# Editing a minibinder against catechol 2,3-dioxygenase

The target is catechol 2,3-dioxygenase from Pseudomonadota.

Target sequence: MFSHVFVSVTDFERALTFYSAVMDSLGIELRFCEREKPWAGWHSAGRARPFFVICKPYDGQPHEAGNGQMIAFAAADRAKVHTAHQAALEHGGSCEGPPGLREQYHPHYYGAYFRDPDGNKLCVACHEPAGS

Starting binder: HDYLAGIVAKFEAEAQRQNPQSLTEDQVANMLVDAAMEERREAYEFLRAVRRNGGDMNSRPARRARAFLDMPPQPMMDFIFSQFDEFLRRRQ

Here is the predicted structure of the unmutated complex.
């Protein structure tokens, strides 16, 4: 479906710290980091796509979070939803919805919502039944 | 463009060393990313050497290296995955 996704950030080292902690909790592998540019990219082990990339805004203007945009990461189990949410909060993110069932969406939907330090909205969700 | 051709050359040399018919899609993507990052590293080192030696940072080679390095992330990733798709198509 997706080839690659870009999220713009303002303070690269702060964002790298945040995304590294979240990605580590999800087992998503850092594939490149070039501080000189700056930019960094992740993808899931064993997959060619998608790449998740952080970089500075293309036009050099201050970052602006997209109104109504959100990127959701898939988690293999509910424990990973909790650890990713906690990692986000511990590394400069803010809570937009704690880990929990969202049965209005799906009987097994277990999701957490948060923003990165630049206000980009994110989600981590597990769609598997509890204890699968 | 010399730098983009350099990425392809690095990738193709490595793919030949590893038997291109046996590579997984994950391996191809990772090898292309590695080739791109190595080519970019070489361009950075070239510019550092020019500056360190008091060379002309506005020379044609220095301008080409800078233009390559200043390529926005979006077209850089588009290029990488265009080469990924081309390689897999040819292998079929």
């Amino acid at each position: 479906m997706f080839s690659h996704v870009f999220v713009s950030v303002t303070d690269f080292e702060r964002a790298l710290t945040f995304y590294s902690a979240v990605m580590d909790s999800l087992g998503i592998e850092l594939r490149f980091c070039e501080r000189e540019k700056p930019w960094a990219g992740w993808h899931s082990a064993g997959r060619a796509r998608p790449f998740f990339v952080i970089c500075k805004p293309y036009d050099g203007q201050p970052h602006e979070a997209g109104n109504g945009q959100m990127i959701a990461f898939a988690a293999a189990d509910r424990a990973k939803v909790h650890t990713a949410h906690q990692a986000a909060l511990e590394h400069g993110g803010s809570c937009e919805g704690p880990p929990g069932l969202r049965e209005q969406y799906h009987p097994h939907y277990y999701g957490a919502y948060f923003r990165d330090p630049d206000g980009n909205k994110l989600c981590v969700a597990c769609h598997e039944p509890a204890g699968s | 463009h010399d730098y983009l051709a350099g990425i392809v050359a690095k990738f193709e040399a490595e793919a030949q060393r590893q038997n291109p018919q046996s590579l997984t899609e994950d391996q191809v993507a990772n090898m292309l990313v590695d080739a791109a990052m190595e080519e970019r590293r070489e361009a950075y080192e070239f510019l550092r050497a020019v500056r360190r030696n008091g060379g002309d940072m506005n020379s044609r080679p220095a301008r080409r290296a800078r233009a390559f390095l200043d390529m926005p992330p979006q077209p850089m990733m588009d290029f990488i995955f265009s080469q990924f798709d081309e390689f897999l198509r040819r292998r079929q």

All structures and binding effects described here are computed predictions, not measurements.

## 1. What do glutamate in place of Asp26 and aspartate in place of Asn30 do for the binder?

Result: The pair is predicted to strengthen binding and becomes the baseline, the design that later edits build on. In binder helix 2, Glu26 still lies against the target's Gly46 and Arg47, and adds contact with His43 and a hydrogen bond to the Gly46 backbone. Asp30 forms a salt bridge with target Arg31, while binder Asp34 loses its own. Longer reach and charge pairing may both help, but their effects are not separated.

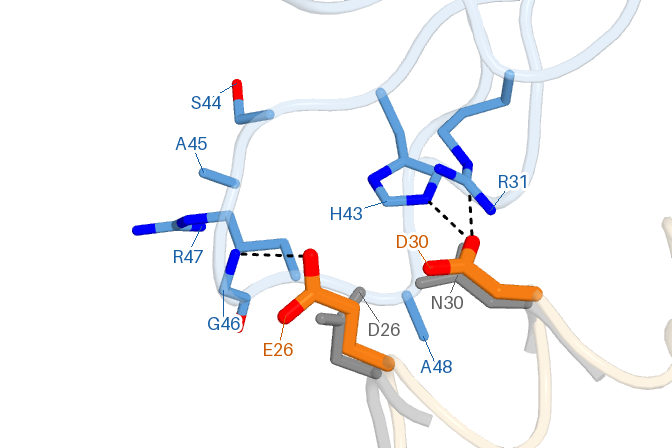
Glutamate in place of Asp26 and aspartate in place of Asn30 near target Arg31, His43 and Gly46, with old side chains gray, new ones orange and target residues blue. Here and below, any dashes link polar atoms that lie close in one sampled model; some don't hold up in repeat predictions, and the text doesn't count them.

## 2. How does the binder fare with arginine in place of Tyr44?

Result: This variant outperforms the baseline in silico, and the edit is carried forward. Tyr44, in helix 2, touches the target's Glu34 and Glu36 and hydrogen-bonds to the former. Arginine keeps the packing and forms salt bridges with both, so a long, positive side chain appears to suit this acidic patch.

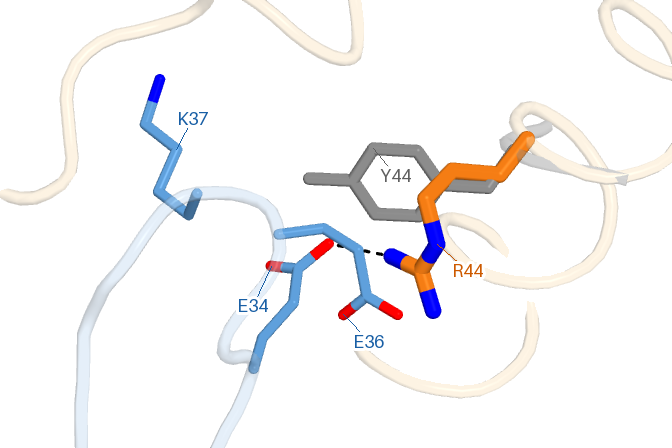
Arginine in place of Tyr44, beside target Glu34, Glu36 and Lys37.

## 3. What happens with histidine in place of both Asp30 and Arg44?

Result: The variant scores far below the baseline and is dropped. His30 hydrogen-bonds to target His43 and the Arg31 backbone, and His44 to target Glu34, but both positions lose their salt bridges. The bridge that binder Glu26 makes to Arg31 in the baseline also goes, although binder Asp34 regains one. Mostly neutral histidine probably cannot replace the charge pairing.

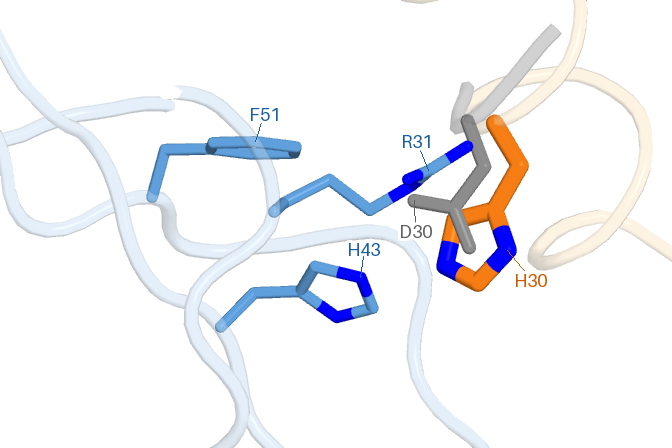
Histidine in place of Asp30, near target Arg31, His43 and Phe51.

## 4. What is the effect of alanine in place of Glu26?

Result: The edit is computed to be unfavorable, so Glu26 stays. Alanine still meets the target's Gly46 and Arg47 but gives up the Arg31 salt bridge, the Gly46 hydrogen bond and contact with His43 and Ala45. Merely touching this target loop seems insufficient.

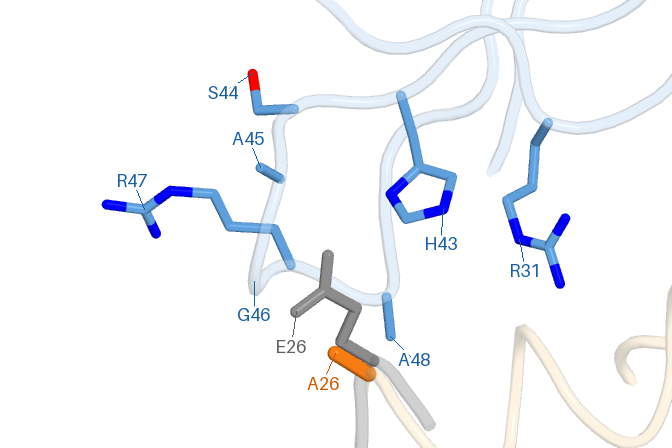
Alanine in place of Glu26, with target Arg31 and the loop from His43 to Ala48.

## 5. How does alanine in place of Gln21 compare?

Result: It scores about level with the baseline and is not adopted. Neither side chain at this binder loop position makes lasting contact with the target, which probably explains the indifference.

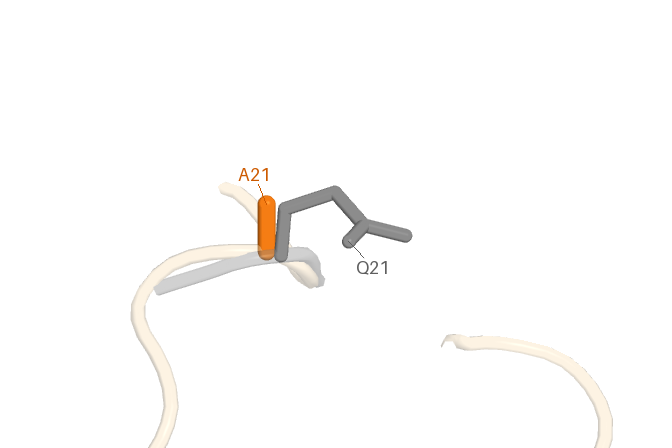
Alanine in place of Gln21, with no target residue near enough to show.

## 6. What about asparagine in place of Asp30 and glutamine in place of Met37?

Result: Together they are predicted to weaken binding greatly, and neither is kept. Asn30 holds the hydrogen bond to target His43 but lacks the Arg31 salt bridge. Met37, in helix 2, rests against target Phe32 and Trp39, whereas polar glutamine only grazes that area. Binder Arg44 also loses its bridge to target Glu36. Lost charge and lost hydrophobic packing may both contribute.

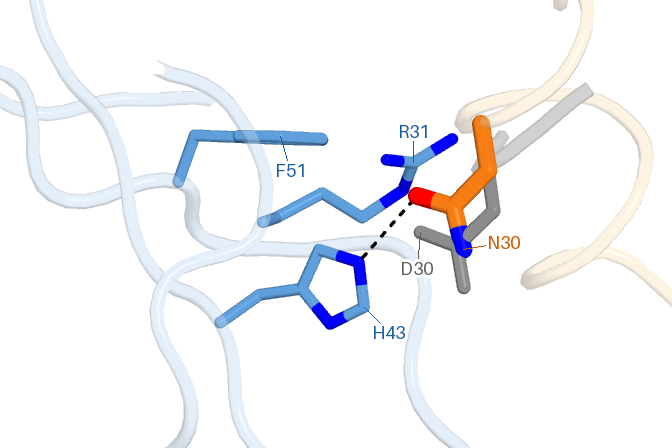
Asparagine in place of Asp30, near target Arg31, His43 and Phe51.

## 7. What follows from asparagine in place of both Glu26 and Arg44?

Result: The variant underperforms by a wide margin in silico, and the baseline stands. Asn26 retains only the contacts with target Gly46 and Arg47, while Asn44 has no stable partner. The short, neutral side chains give up salt bridges to target Arg31, Glu34 and Glu36, and new Arg31 contacts from binder Asp30 and Asp34 apparently do not compensate.

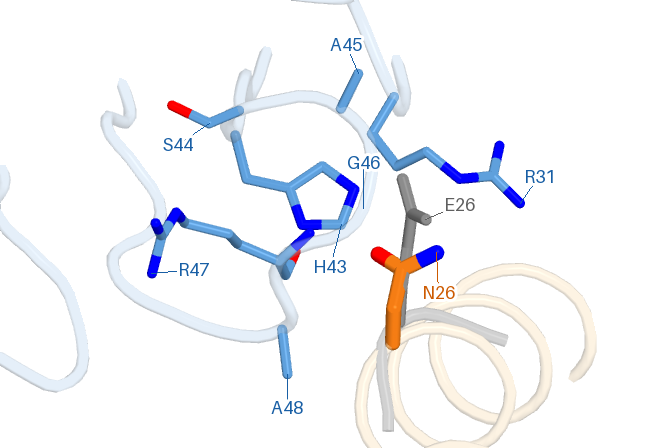
Asparagine in place of Glu26, beside target Arg31, His43, Gly46 and Arg47.

## 8. What does aspartate in place of Glu25 do?

Result: The edit is computed to be roughly neutral and is left out. Either acid at this helix 2 position only brushes target Ala48, so the shortening probably matters little, even though binder Glu26 loses contact with target Ala45.

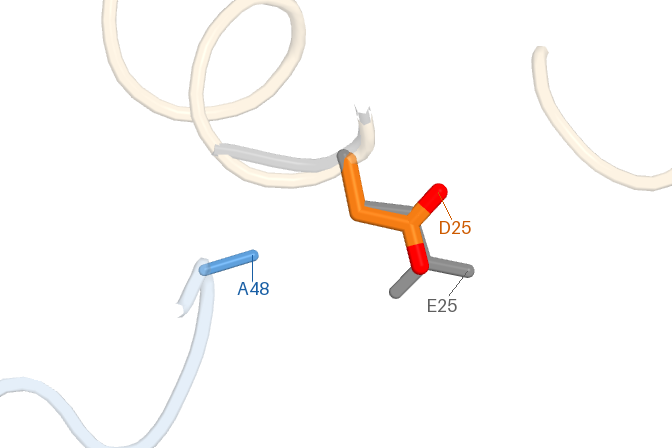
Aspartate in place of Glu25, next to target Ala48.

## 9. How does the binder respond to alanine in place of Asp78?

Result: Predicted binding is about the same, and Asp78 stays. Alanine removes a hydrogen bond from helix 4 to target His4, and binder Met77 also loses touch with that histidine. These His4 contacts therefore seem to contribute little.

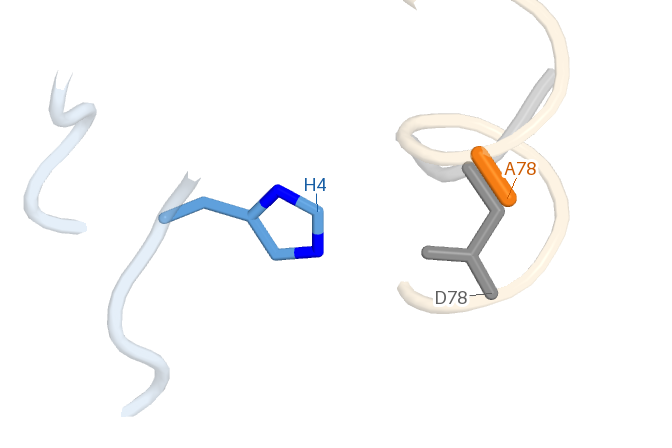
Alanine in place of Asp78, next to target His4.

## 10. What happens with proline in place of Met77 and asparagine in place of Asp85?

Result: This variant scores far below the baseline and is discarded. It cannot be placed reliably on the target, so its contacts are unknown. In the baseline, Met77 nestles among target His4, Phe6, Phe32 and Trp39, and Asp85 pairs with target Arg49. Proline, lacking a backbone amide hydrogen, may disrupt helix 4, while asparagine removes a complementary charge.

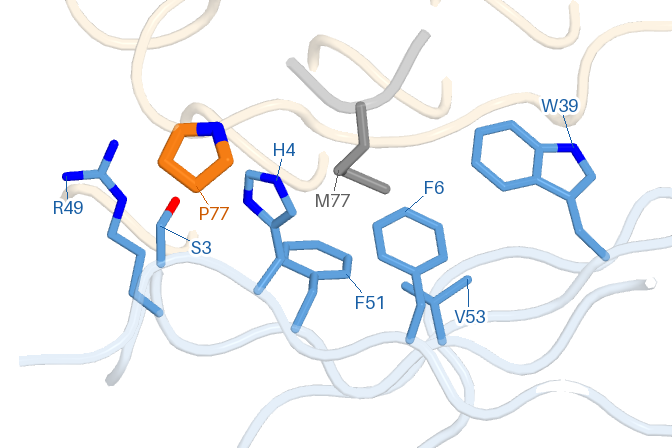
Proline in place of Met77, overlaid on the baseline's pose near target His4, Phe6, Trp39 and Phe51.

## 11. How do tyrosine in place of Asp30 and phenylalanine in place of Met37 fare?

Result: The pair is computed to be strongly unfavorable and is rejected. Tyr30 lies against target Arg31 and still hydrogen-bonds to His43, while Phe37 touches target Phe32, Glu34 and Trp39. Packing survives, but Arg31 loses its salt bridges to binder positions 26 and 30. That loss is a plausible cause, though the rigid ring at 37 could also fit less well.

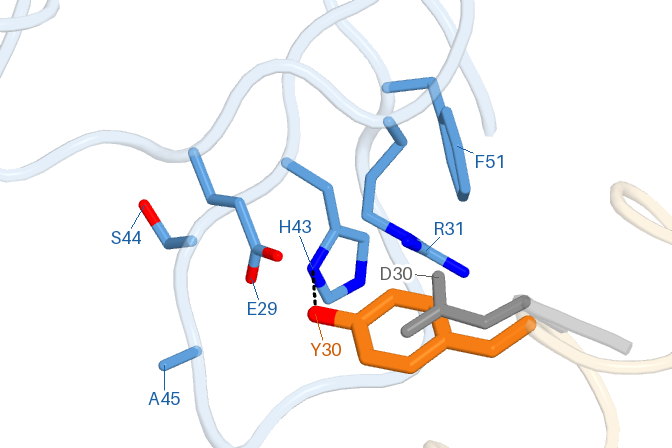
Tyrosine in place of Asp30, near target Glu29, Arg31, His43 and Phe51.

## 12. What about phenylalanine in place of Glu25 and glutamate in place of Asp85?

Result: These edits are predicted to weaken binding substantially, so the baseline is unchanged. Phe25 still only skims target Ala48, and Glu85 preserves the salt bridge with target Arg49. Binder Glu26 loses its bridge to target Arg31, but the contacts at the edited positions do not explain so large a drop.

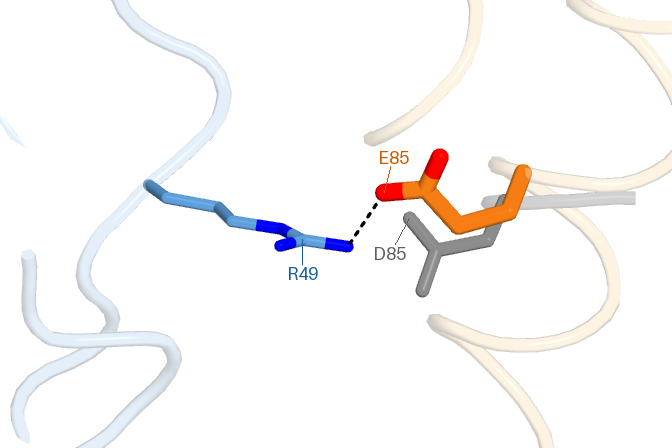
Glutamate in place of Asp85, beside target Arg49.

## 13. What is the effect of leucine in place of Glu26?

Result: Leucine underperforms in silico and is not retained. It touches target His43, Gly46 and Arg47, but its side chain can neither pair with Arg31 nor hydrogen-bond to Gly46. Binder Asp30 and Asp34 gain Arg31 contacts without making up the difference. Taken with the alanine variant, this suggests that glutamate's carboxylate matters beyond its bulk.

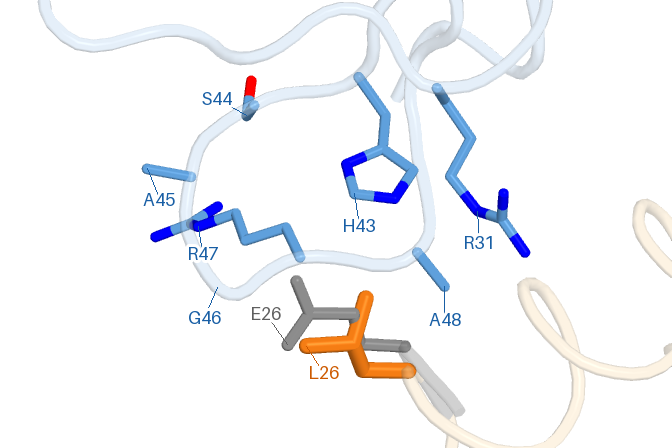
Leucine in place of Glu26, with target Arg31, His43, Gly46 and Arg47.

## 14. What follows from asparagine in place of Arg40 and isoleucine in place of Met77?

Result: The variant scores below the baseline and is set aside. Asn40, in helix 2, removes a positive charge close to target Lys37 but sacrifices a salt bridge to target Glu34. Branched Ile77 no longer reaches target Phe32. Hydrogen bonds from binder Asp70 to target Lys37 and binder Asp78 to target His4 also disappear. Either edit could be responsible.

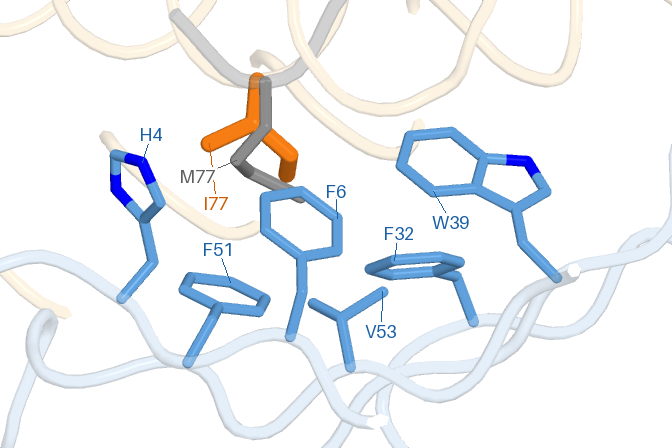
Isoleucine in place of Met77, among target His4, Phe6, Phe32 and Trp39.

## 15. How does glutamine in place of both Arg66 and Pro72 compare?

Result: The pair is computed to be favorable and becomes the new baseline. In the binder loop before helix 4, Gln72 keeps proline's contact with target Tyr58 and adds a hydrogen bond to its backbone, something proline cannot donate. Position 66, in helix 3, has no persistent target contact before or after. The new bond is a plausible explanation, but removing the arginine's charge may also count.

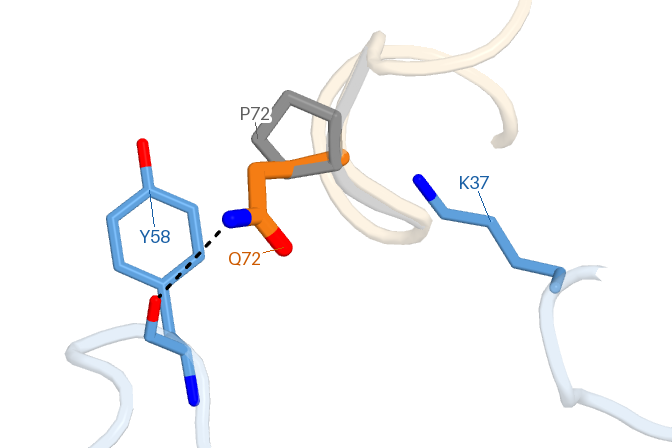
Glutamine in place of Pro72, near target Lys37 and Tyr58.

## 16. What do threonine in place of Glu26 and tryptophan in place of Asp30 do?

Result: The variant scores far below the baseline, and neither edit is kept. Thr26 hydrogen-bonds to the backbone of target Gly46, Arg47 and Ala48. Trp30 lies against target Arg31 and His43, hydrogen-bonding to the latter. Both positions lose their Arg31 salt bridges, and the added hydrogen bonds and a restored bridge from binder Asp34 seem a poor exchange.

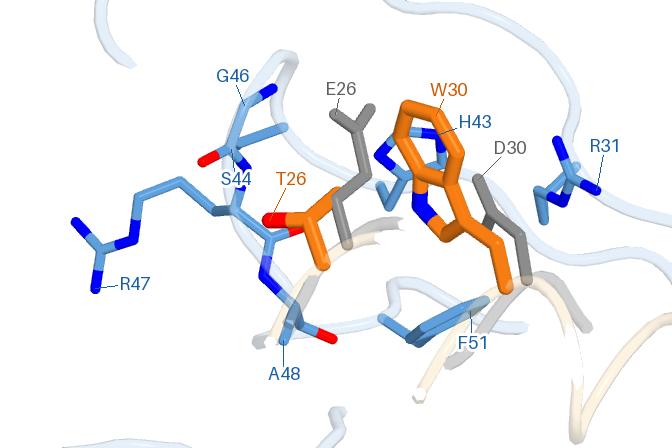
Threonine in place of Glu26 and tryptophan in place of Asp30, near target Arg31, His43 and Gly46 to Ala48.

## The best design and what the target wants

Variant 15 is the best overall and scores far above the starting design, with a confidently predicted interface. It carries forward Glu26, Asp30, Arg44, Gln66 and Gln72.

Final binder: HDYLAGIVAKFEAEAQRQNPQSLTEEQVADMLVDAAMEERREAREFLRAVRRNGGDMNSRPARRAQAFLDMQPQPMMDFIFSQFDEFLRRRQ

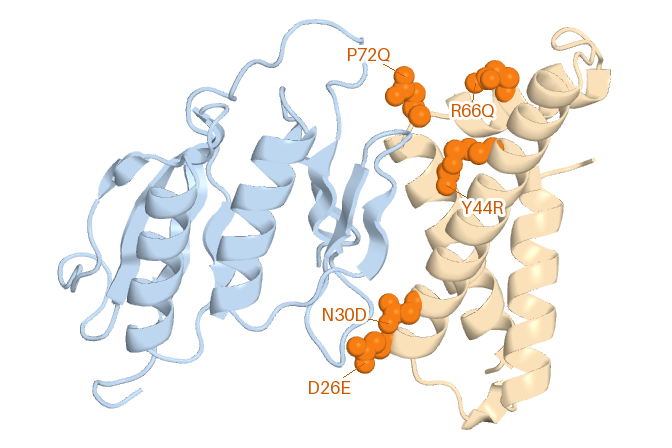
The final complex, with the target pale blue, the binder pale orange and side chains that differ from the start as orange spheres.

The predictions favor complementary charges along binder helix 2: glutamate at 26 and aspartate at 30 facing target Arg31 and His43, and arginine at 44 facing target Glu34 and Glu36. Single edits support the choices at 26 and 44, while the case for Asp30 rests on paired edits. Binder Arg40 and Asp85 add salt bridges to target Glu34 and Arg49, respectively, though their separate value is untested.

The modelled hydrophobic core sets binder Val33, Met37, Pro73, Met76, Met77 and Phe81 against the target's Phe6, Phe32, Trp39 and Phe51. Paired edits suggest keeping flexible, nonpolar methionine at 37 and 77, and offering the target's Tyr58 backbone a hydrogen-bonding side chain at 72.

The predictions argue against trading the charges at binder positions 26, 30 and 44 for neutral side chains, even ones that pack or hydrogen-bond, and probably against proline at 77. Alanine at 21 or 78 and aspartate at 25 appear tolerated but bring no computed gain.